# Designing a minibinder for the NTR domain of complement C3

The target is the NTR domain of complement C3 from Oncorhynchus mykiss.

Target sequence: CSMQKKGEPDVQRIDKACGAGLDYVYKATVVDSKLTTHTDTYTVKIDLVIKPGTDEGVEGKNRDFMGLAYCREALGLMQGKTYMIMGKSEDLHRVEDKGLLQYKYVLGEQTWIEYWPSQQECTSRDYREVCLGIDEFINQITTFGC

Starting binder sequence: NDENFIYDPNDPNVEPEAIALVIAALGENKALAGQGPPSDAEREAVARMVRGMSPEEQFTMLLISLHALRQLRRKRQ

Backbone model:
Amino acid sequence: CSMQKKGEPDVQRIDKACGAGLDYVYKATVVDSKLTTHTDTYTVKIDLVIKPGTDEGVEGKNRDFMGLAYCREALGLMQGKTYMIMGKSEDLHRVEDKGLLQYKYVLGEQTWIEYWPSQQECTSRDYREVCLGIDEFINQITTFGC
Amino acid sequence: NDENFIYDPNDPNVEPEAIALVIAALGENKALAGQGPPSDAEREAVARMVRGMSPEEQFTMLLISLHALRQLRRKRQ
Repeated sequence: CSMQKKGEPDVQRIDKACGAGLDYVYKATVVDSKLTTHTDTYTVKIDLVIKPGTDEGVEGKNRDFMGLAYCREALGLMQGKTYMIMGKSEDLHRVEDKGLLQYKYVLGEQTWIEYWPSQQECTSRDYREVCLGIDEFINQITTFGC
Repeated sequence: NDENFIYDPNDPNVEPEAIALVIAALGENKALAGQGPPSDAEREAVARMVRGMSPEEQFTMLLISLHALRQLRRKRQ
């Protein structure tokens, strides 16, 4: 199971995002959760594409992220909350449903899940440094790339 | 198992393929732990579990298991 990241150094975000392969980096908000006995599916809105993978033009769209139910607690994904999600293009499956082609994502062991505090939470002592680190990370990726 | 393959959730083969993929992933996990292949009892338990799932859950399990199988095979190389 992927454990939700807490207190991670900024260097680890860069190392993950710029690692080998075609890696995606998204800001995403969980808009729905379908929790079952064996599997969970989270529908997320892709709020911002920080680094695109093979799923082109996804910003502003919804995508399903799937995981095993026994990983639910470790992932800690909550409806209405926003996260940084990083993963590899190999974590994607192409699916055709009702003539519409889209990707579905697997929440694998190497998927980076990190809470993205709200703008209001970023003013608090508990989240100020995390928010500054995320802002710097975005600036580095969008300005210089990898 | 081509990474560019397009999956259809309404394919009548989703259930048998999901069963096969879960069994294969179980086998890879057992091999990594130094154990023998899945027993007949273990395979039947997987089949019963998957047959009890809804079509939507079966398709989700198919995709997750395919991903898991790919990752486990890389660990063994």

All structures and shifts in binding described here are computed predictions, with no measurement to confirm them.

## Trial 1: E56Q

Binder E56, in helix 3, forms a salt bridge with target K34. Replacing it with glutamine is predicted to be harmless but no help. Q56 makes no lasting contact with the target, which suggests that the bridge contributes little. The starting design remains the parent, the best design so far, against which each change is judged.

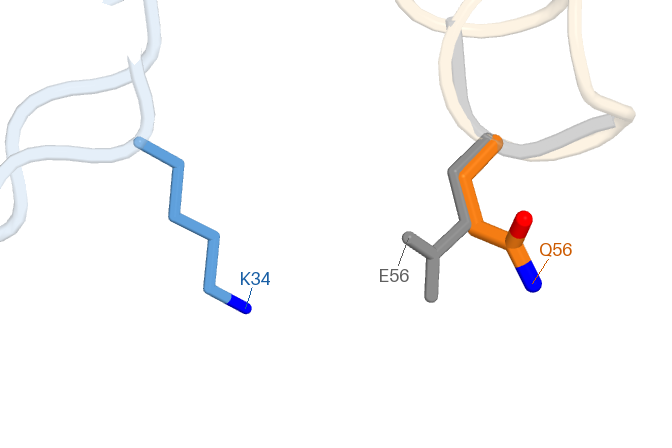
E56Q beside target K34, with the old side chain in gray, the new one in orange and the target residue in blue. Each close-up shows one of several predicted models, with close polar atoms joined by dashes; some don't hold up in repeat predictions, and the text doesn't count them.

## Trial 2: H67V

Further along helix 3, binder H67 hydrogen-bonds to target D91 and rests against D91 and V106. With valine here, the design is expected to be a stronger binder, and it becomes the parent.

V67 gives up the hydrogen bond but touches target D91, H93 and V106. Binder I64 now reaches target V106 and binder R70 engages target E90, while binder P9 leaves target V95. A compact nonpolar side chain probably fits this partly hydrophobic spot better than a polar ring.

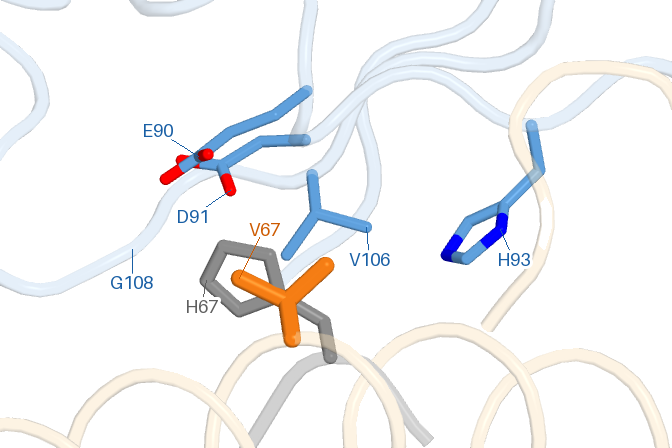
H67V among target E90, D91, H93, V106 and G108.

## Trial 3: A68R

Binder A68, in helix 3, has no consistent partner on the target. The arginine variant is more likely to bind, by the model, and is carried forward. R68 only grazes target L68 and Y70, so direct contacts do not explain the gain. Its positive charge may suit the acidic target residues around this end of the helix.

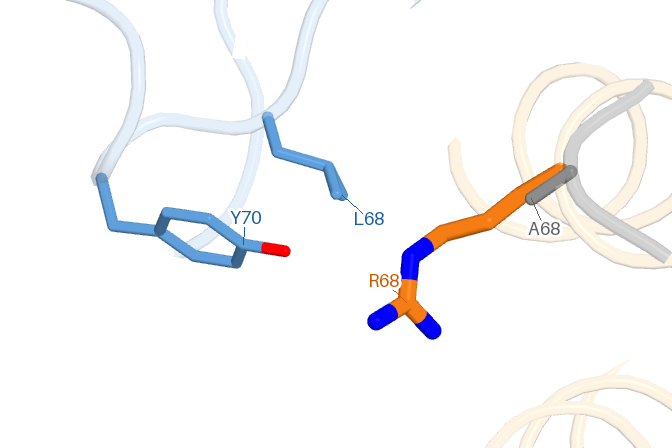
A68R with target L68 and Y70.

## Trial 4: Q71E

In the parent, binder Q71 of helix 3 lightly brushes target E109 and Q110. Glutamate, similar in shape but negatively charged, is predicted to be slightly helpful and is kept.

E71 lies against target E109 and hydrogen-bonds to its backbone, and binder R68 gains a salt bridge to the same residue. E71 also sits near the like charges of target D91 and E109, and that repulsion may explain why the benefit is small.

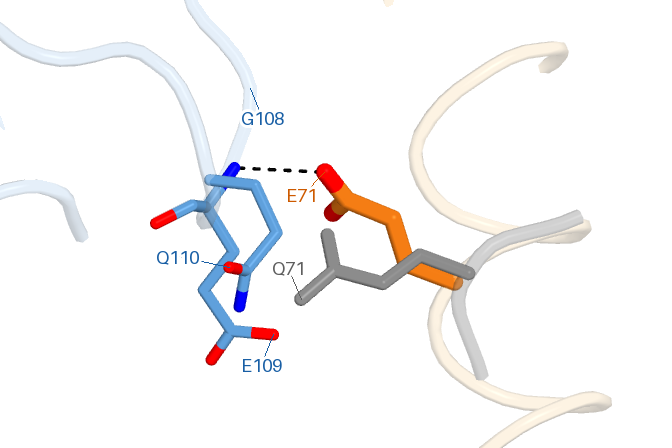
Q71E with target G108, E109 and Q110.

## Trial 5: F5R

Binder F5, in the N-terminal loop, makes only glancing contact with target R94. Arginine yields what is expected to be a slightly stronger binder, which becomes the parent.

R5 is just as loosely engaged, although binder N4 gains a backbone hydrogen bond with target R94. The contacts give no clear cause. Replacing a poorly packed aromatic ring with a polar side chain may be what counts.

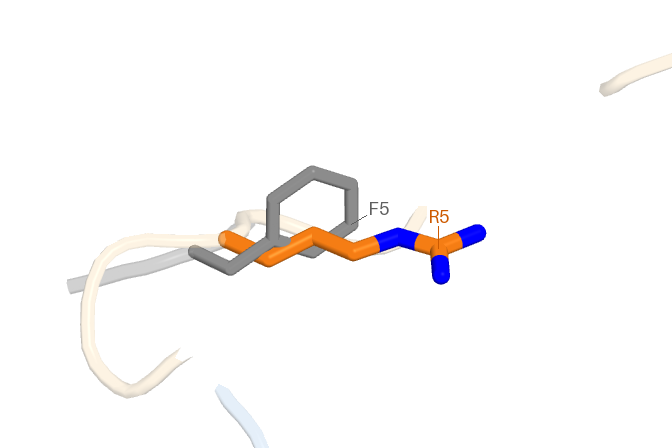
F5R, with no target residue near enough to be drawn.

## Trial 6: L66A

Binder L66, in helix 3, leans on target H93. Trimming it to alanine is predicted to be harmless, without benefit, so the parent keeps leucine. A66 scarcely reaches target H93, but binder V67 picks up contact with that ring and may compensate.

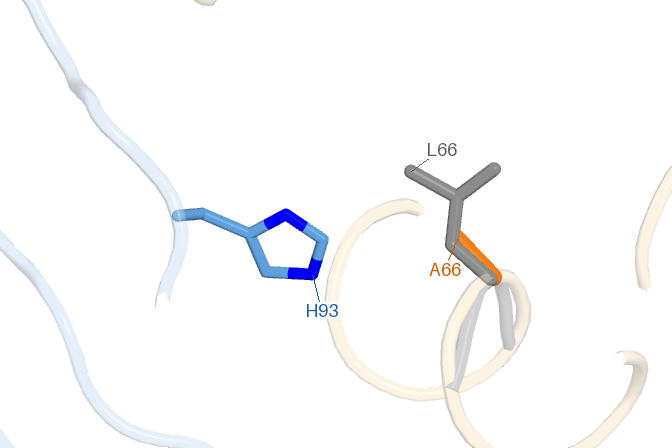
L66A beside target H93.

## Trial 7: Y7E

Binder Y7, in the N-terminal loop, lies against target H93 while its backbone hydrogen-bonds to the backbone of target R94 and E96. Glutamate here is predicted to be slightly harmful, and tyrosine stays.

E7 preserves the backbone pairing but loses the contact with target H93, and binder P9 comes away from target D97. The aromatic ring probably supplies packing that backbone hydrogen bonds alone cannot replace.

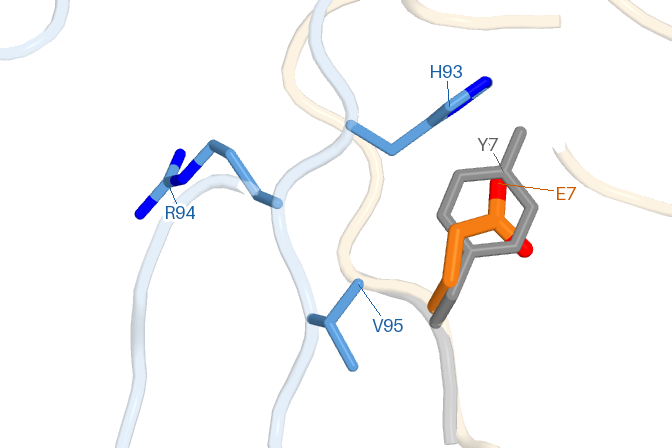
Y7E with target H93, R94 and V95.

## Trial 8: E3A

Binder E3, early in the same loop, only skims target R94. By the model, the alanine variant is about as likely to bind as the parent, which is retained. A3 is equally peripheral. Binder N4 loses its hydrogen bond and binder E57 shifts its packing from target H38 to T36, with no apparent net cost.

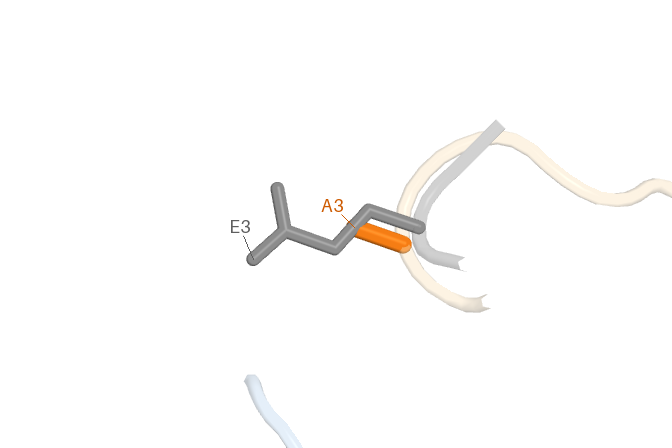
E3A, with no target residue within drawing range.

## Trial 9: R5Q

Binder R5, in the loop, has only marginal contact with target R94. Glutamine is predicted to be harmless but brings no advantage, so R5 stays. Q5 is similarly detached, and binder N4 loses its hydrogen bond to target R94. This suggests that the small gain from F5R owes more to removing phenylalanine than to the positive charge or that bond.

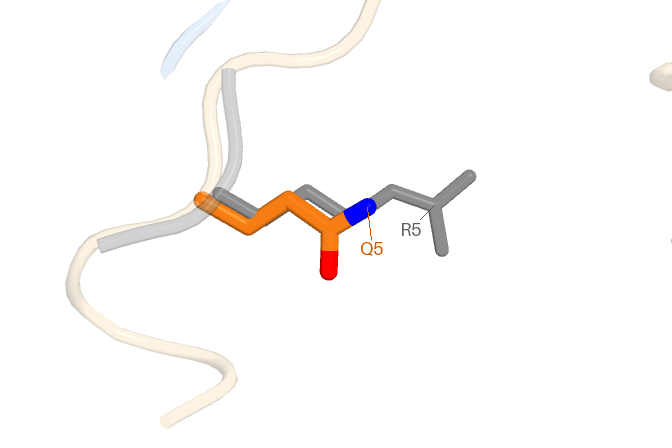
R5Q, with no target residue close enough to show.

## Trial 10: T60Y

Binder T60, in helix 3, sits against target T39 and M66. With the much larger tyrosine, the design is expected to be neither a stronger nor a weaker binder, and the parent stands.

Y60 keeps those partners and adds target T41, while binder L63 reaches target K104. The site appears to have room for a ring, but covering more surface does not automatically pay.

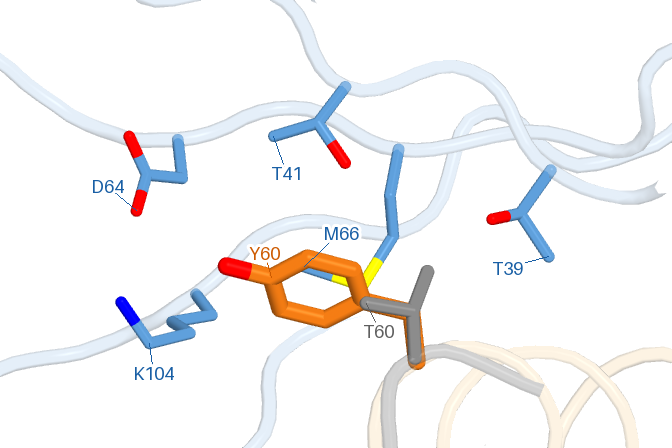
T60Y among target T39, T41, D64, M66 and K104.

## Trial 11: R74K

Binder R74, late in helix 3, forms a salt bridge with target E90 and lies near the like charge of target K88. Lysine leaves the design no more or less likely to bind, by the model, and is not adopted. K74 keeps the bridge without the close approach to target K88, so either positive side chain seems to serve.

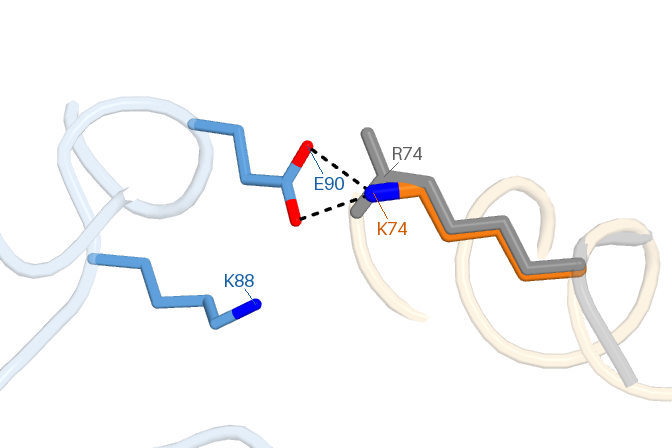
R74K with target K88 and E90.

## Trial 12: E3W

Binder E3, the loop residue that just brushes target R94, now becomes a bulky tryptophan. The change is predicted to be harmless and no more, leaving the parent in place.

W3 settles against target E90, while the salt bridges from binder E56 to target K34 and from binder R70 to target D91 disappear. Since glutamate, alanine and tryptophan fare alike, position 3 probably contributes little.

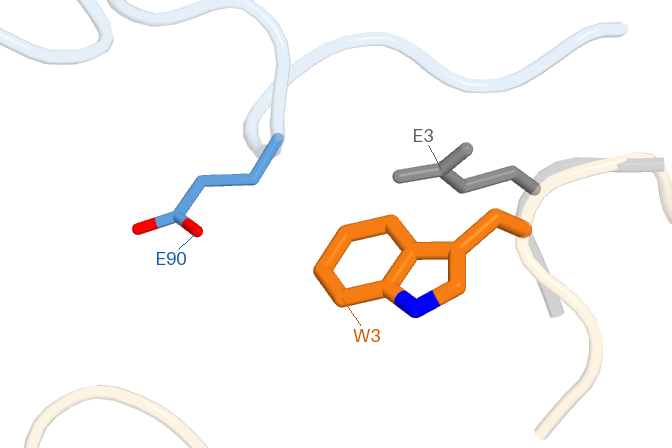
E3W beside target E90.

## Trial 13: R68K

Binder R68, in helix 3, forms a salt bridge with target E109. The lysine variant is expected to bind about as strongly, and the parent keeps arginine. K68 makes the same bridge, which suggests that a long, positively charged side chain is enough and that arginine's guanidinium group is dispensable.

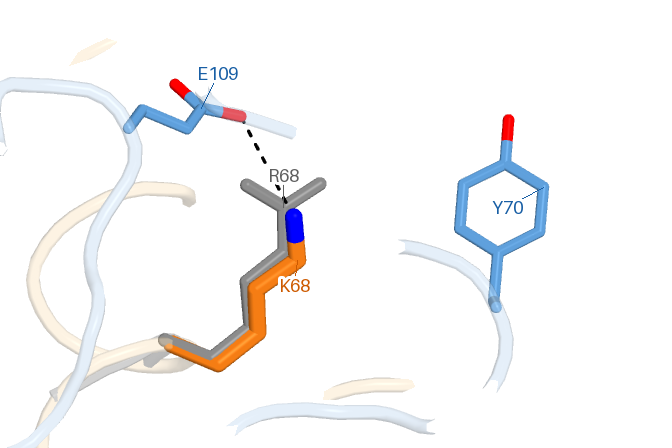
R68K with target Y70 and E109.

## Trial 14: D8S

Binder D8, in the N-terminal loop, hardly reaches target E96. Serine makes no appreciable difference to predicted binding and is not carried forward. S8 has the same faint contact, so any repulsion between the two acidic side chains in the parent is probably minor.

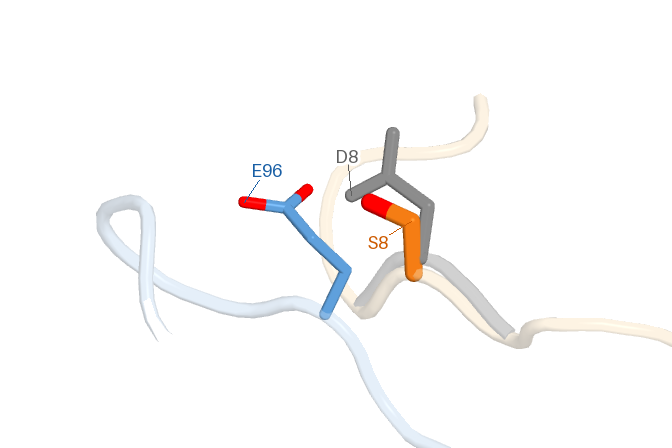
D8S beside target E96.

## Trial 15: E56W

Binder E56, the helix 3 salt-bridge partner of target K34, is exchanged for tryptophan. By the model, this design is about as likely to bind as the parent, which stays. W56 trades the bridge for packing against target K34 and T41. With an acid, an amide and an aromatic ring all comparable, this position appears permissive.

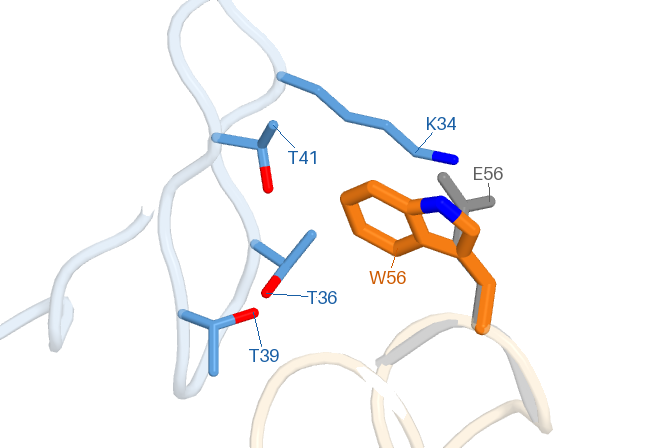
E56W among target K34, T36, T39 and T41.

## The resulting design: F5R+H67V+A68R+Q71E

The best design of the series carries F5R+H67V+A68R+Q71E. It is expected to be a far stronger binder than the starting design, and its interface is predicted with confidence.

Final binder sequence: NDENRIYDPNDPNVEPEAIALVIAALGENKALAGQGPPSDAEREAVARMVRGMSPEEQFTMLLISLVRLRELRRKRQ

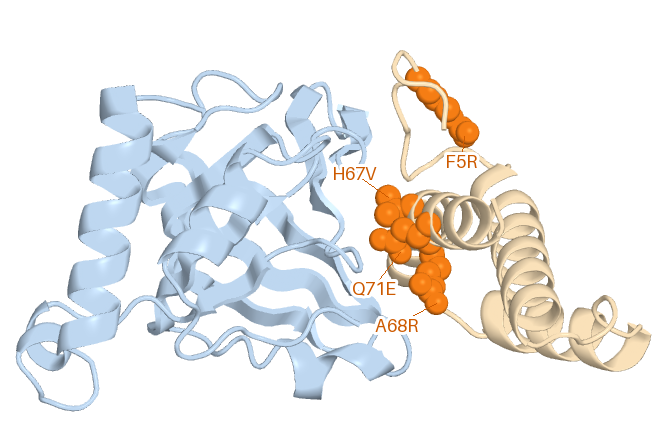
The whole complex, with the target in pale blue, the binder in pale orange and the side chains of F5R+H67V+A68R+Q71E as orange spheres.

## What this target wants from a binder

The predictions favor a largely nonpolar helix face laid across the target's strands. Binder F59, T60, M61, L63, I64 and V67 cover a surface that includes target T39, M66, L68, H93, V95 and V106. Within this face, position 67 prefers compact valine to histidine, while position 60 also accepts tyrosine. Alongside it, binder E57 hydrogen-bonds to target T36, H38 and T39, and binder M49 and M53 rest on target H38. Apart from positions 60 and 67, these roles are read from the modelled structure alone.

Near target E90, D91 and E109, the predictions favor mostly positive side chains, supplied by binder R68, R70, R74 and K75. Lysine does as well as arginine at 68 and 74. Glutamate at binder position 71 is a modestly favored exception, perhaps because it hydrogen-bonds to the target backbone.

The binder's N-terminal loop pairs with the target strand at R94 and E96, with binder I6 and Y7 providing packing. Here the predictions favor keeping tyrosine at 7 and a polar residue at 5, and avoiding glutamate at 7 and phenylalanine at 5. They give no reason to add bulk at binder positions 3, 56 or 60, where extra contact brings no expected gain in binding.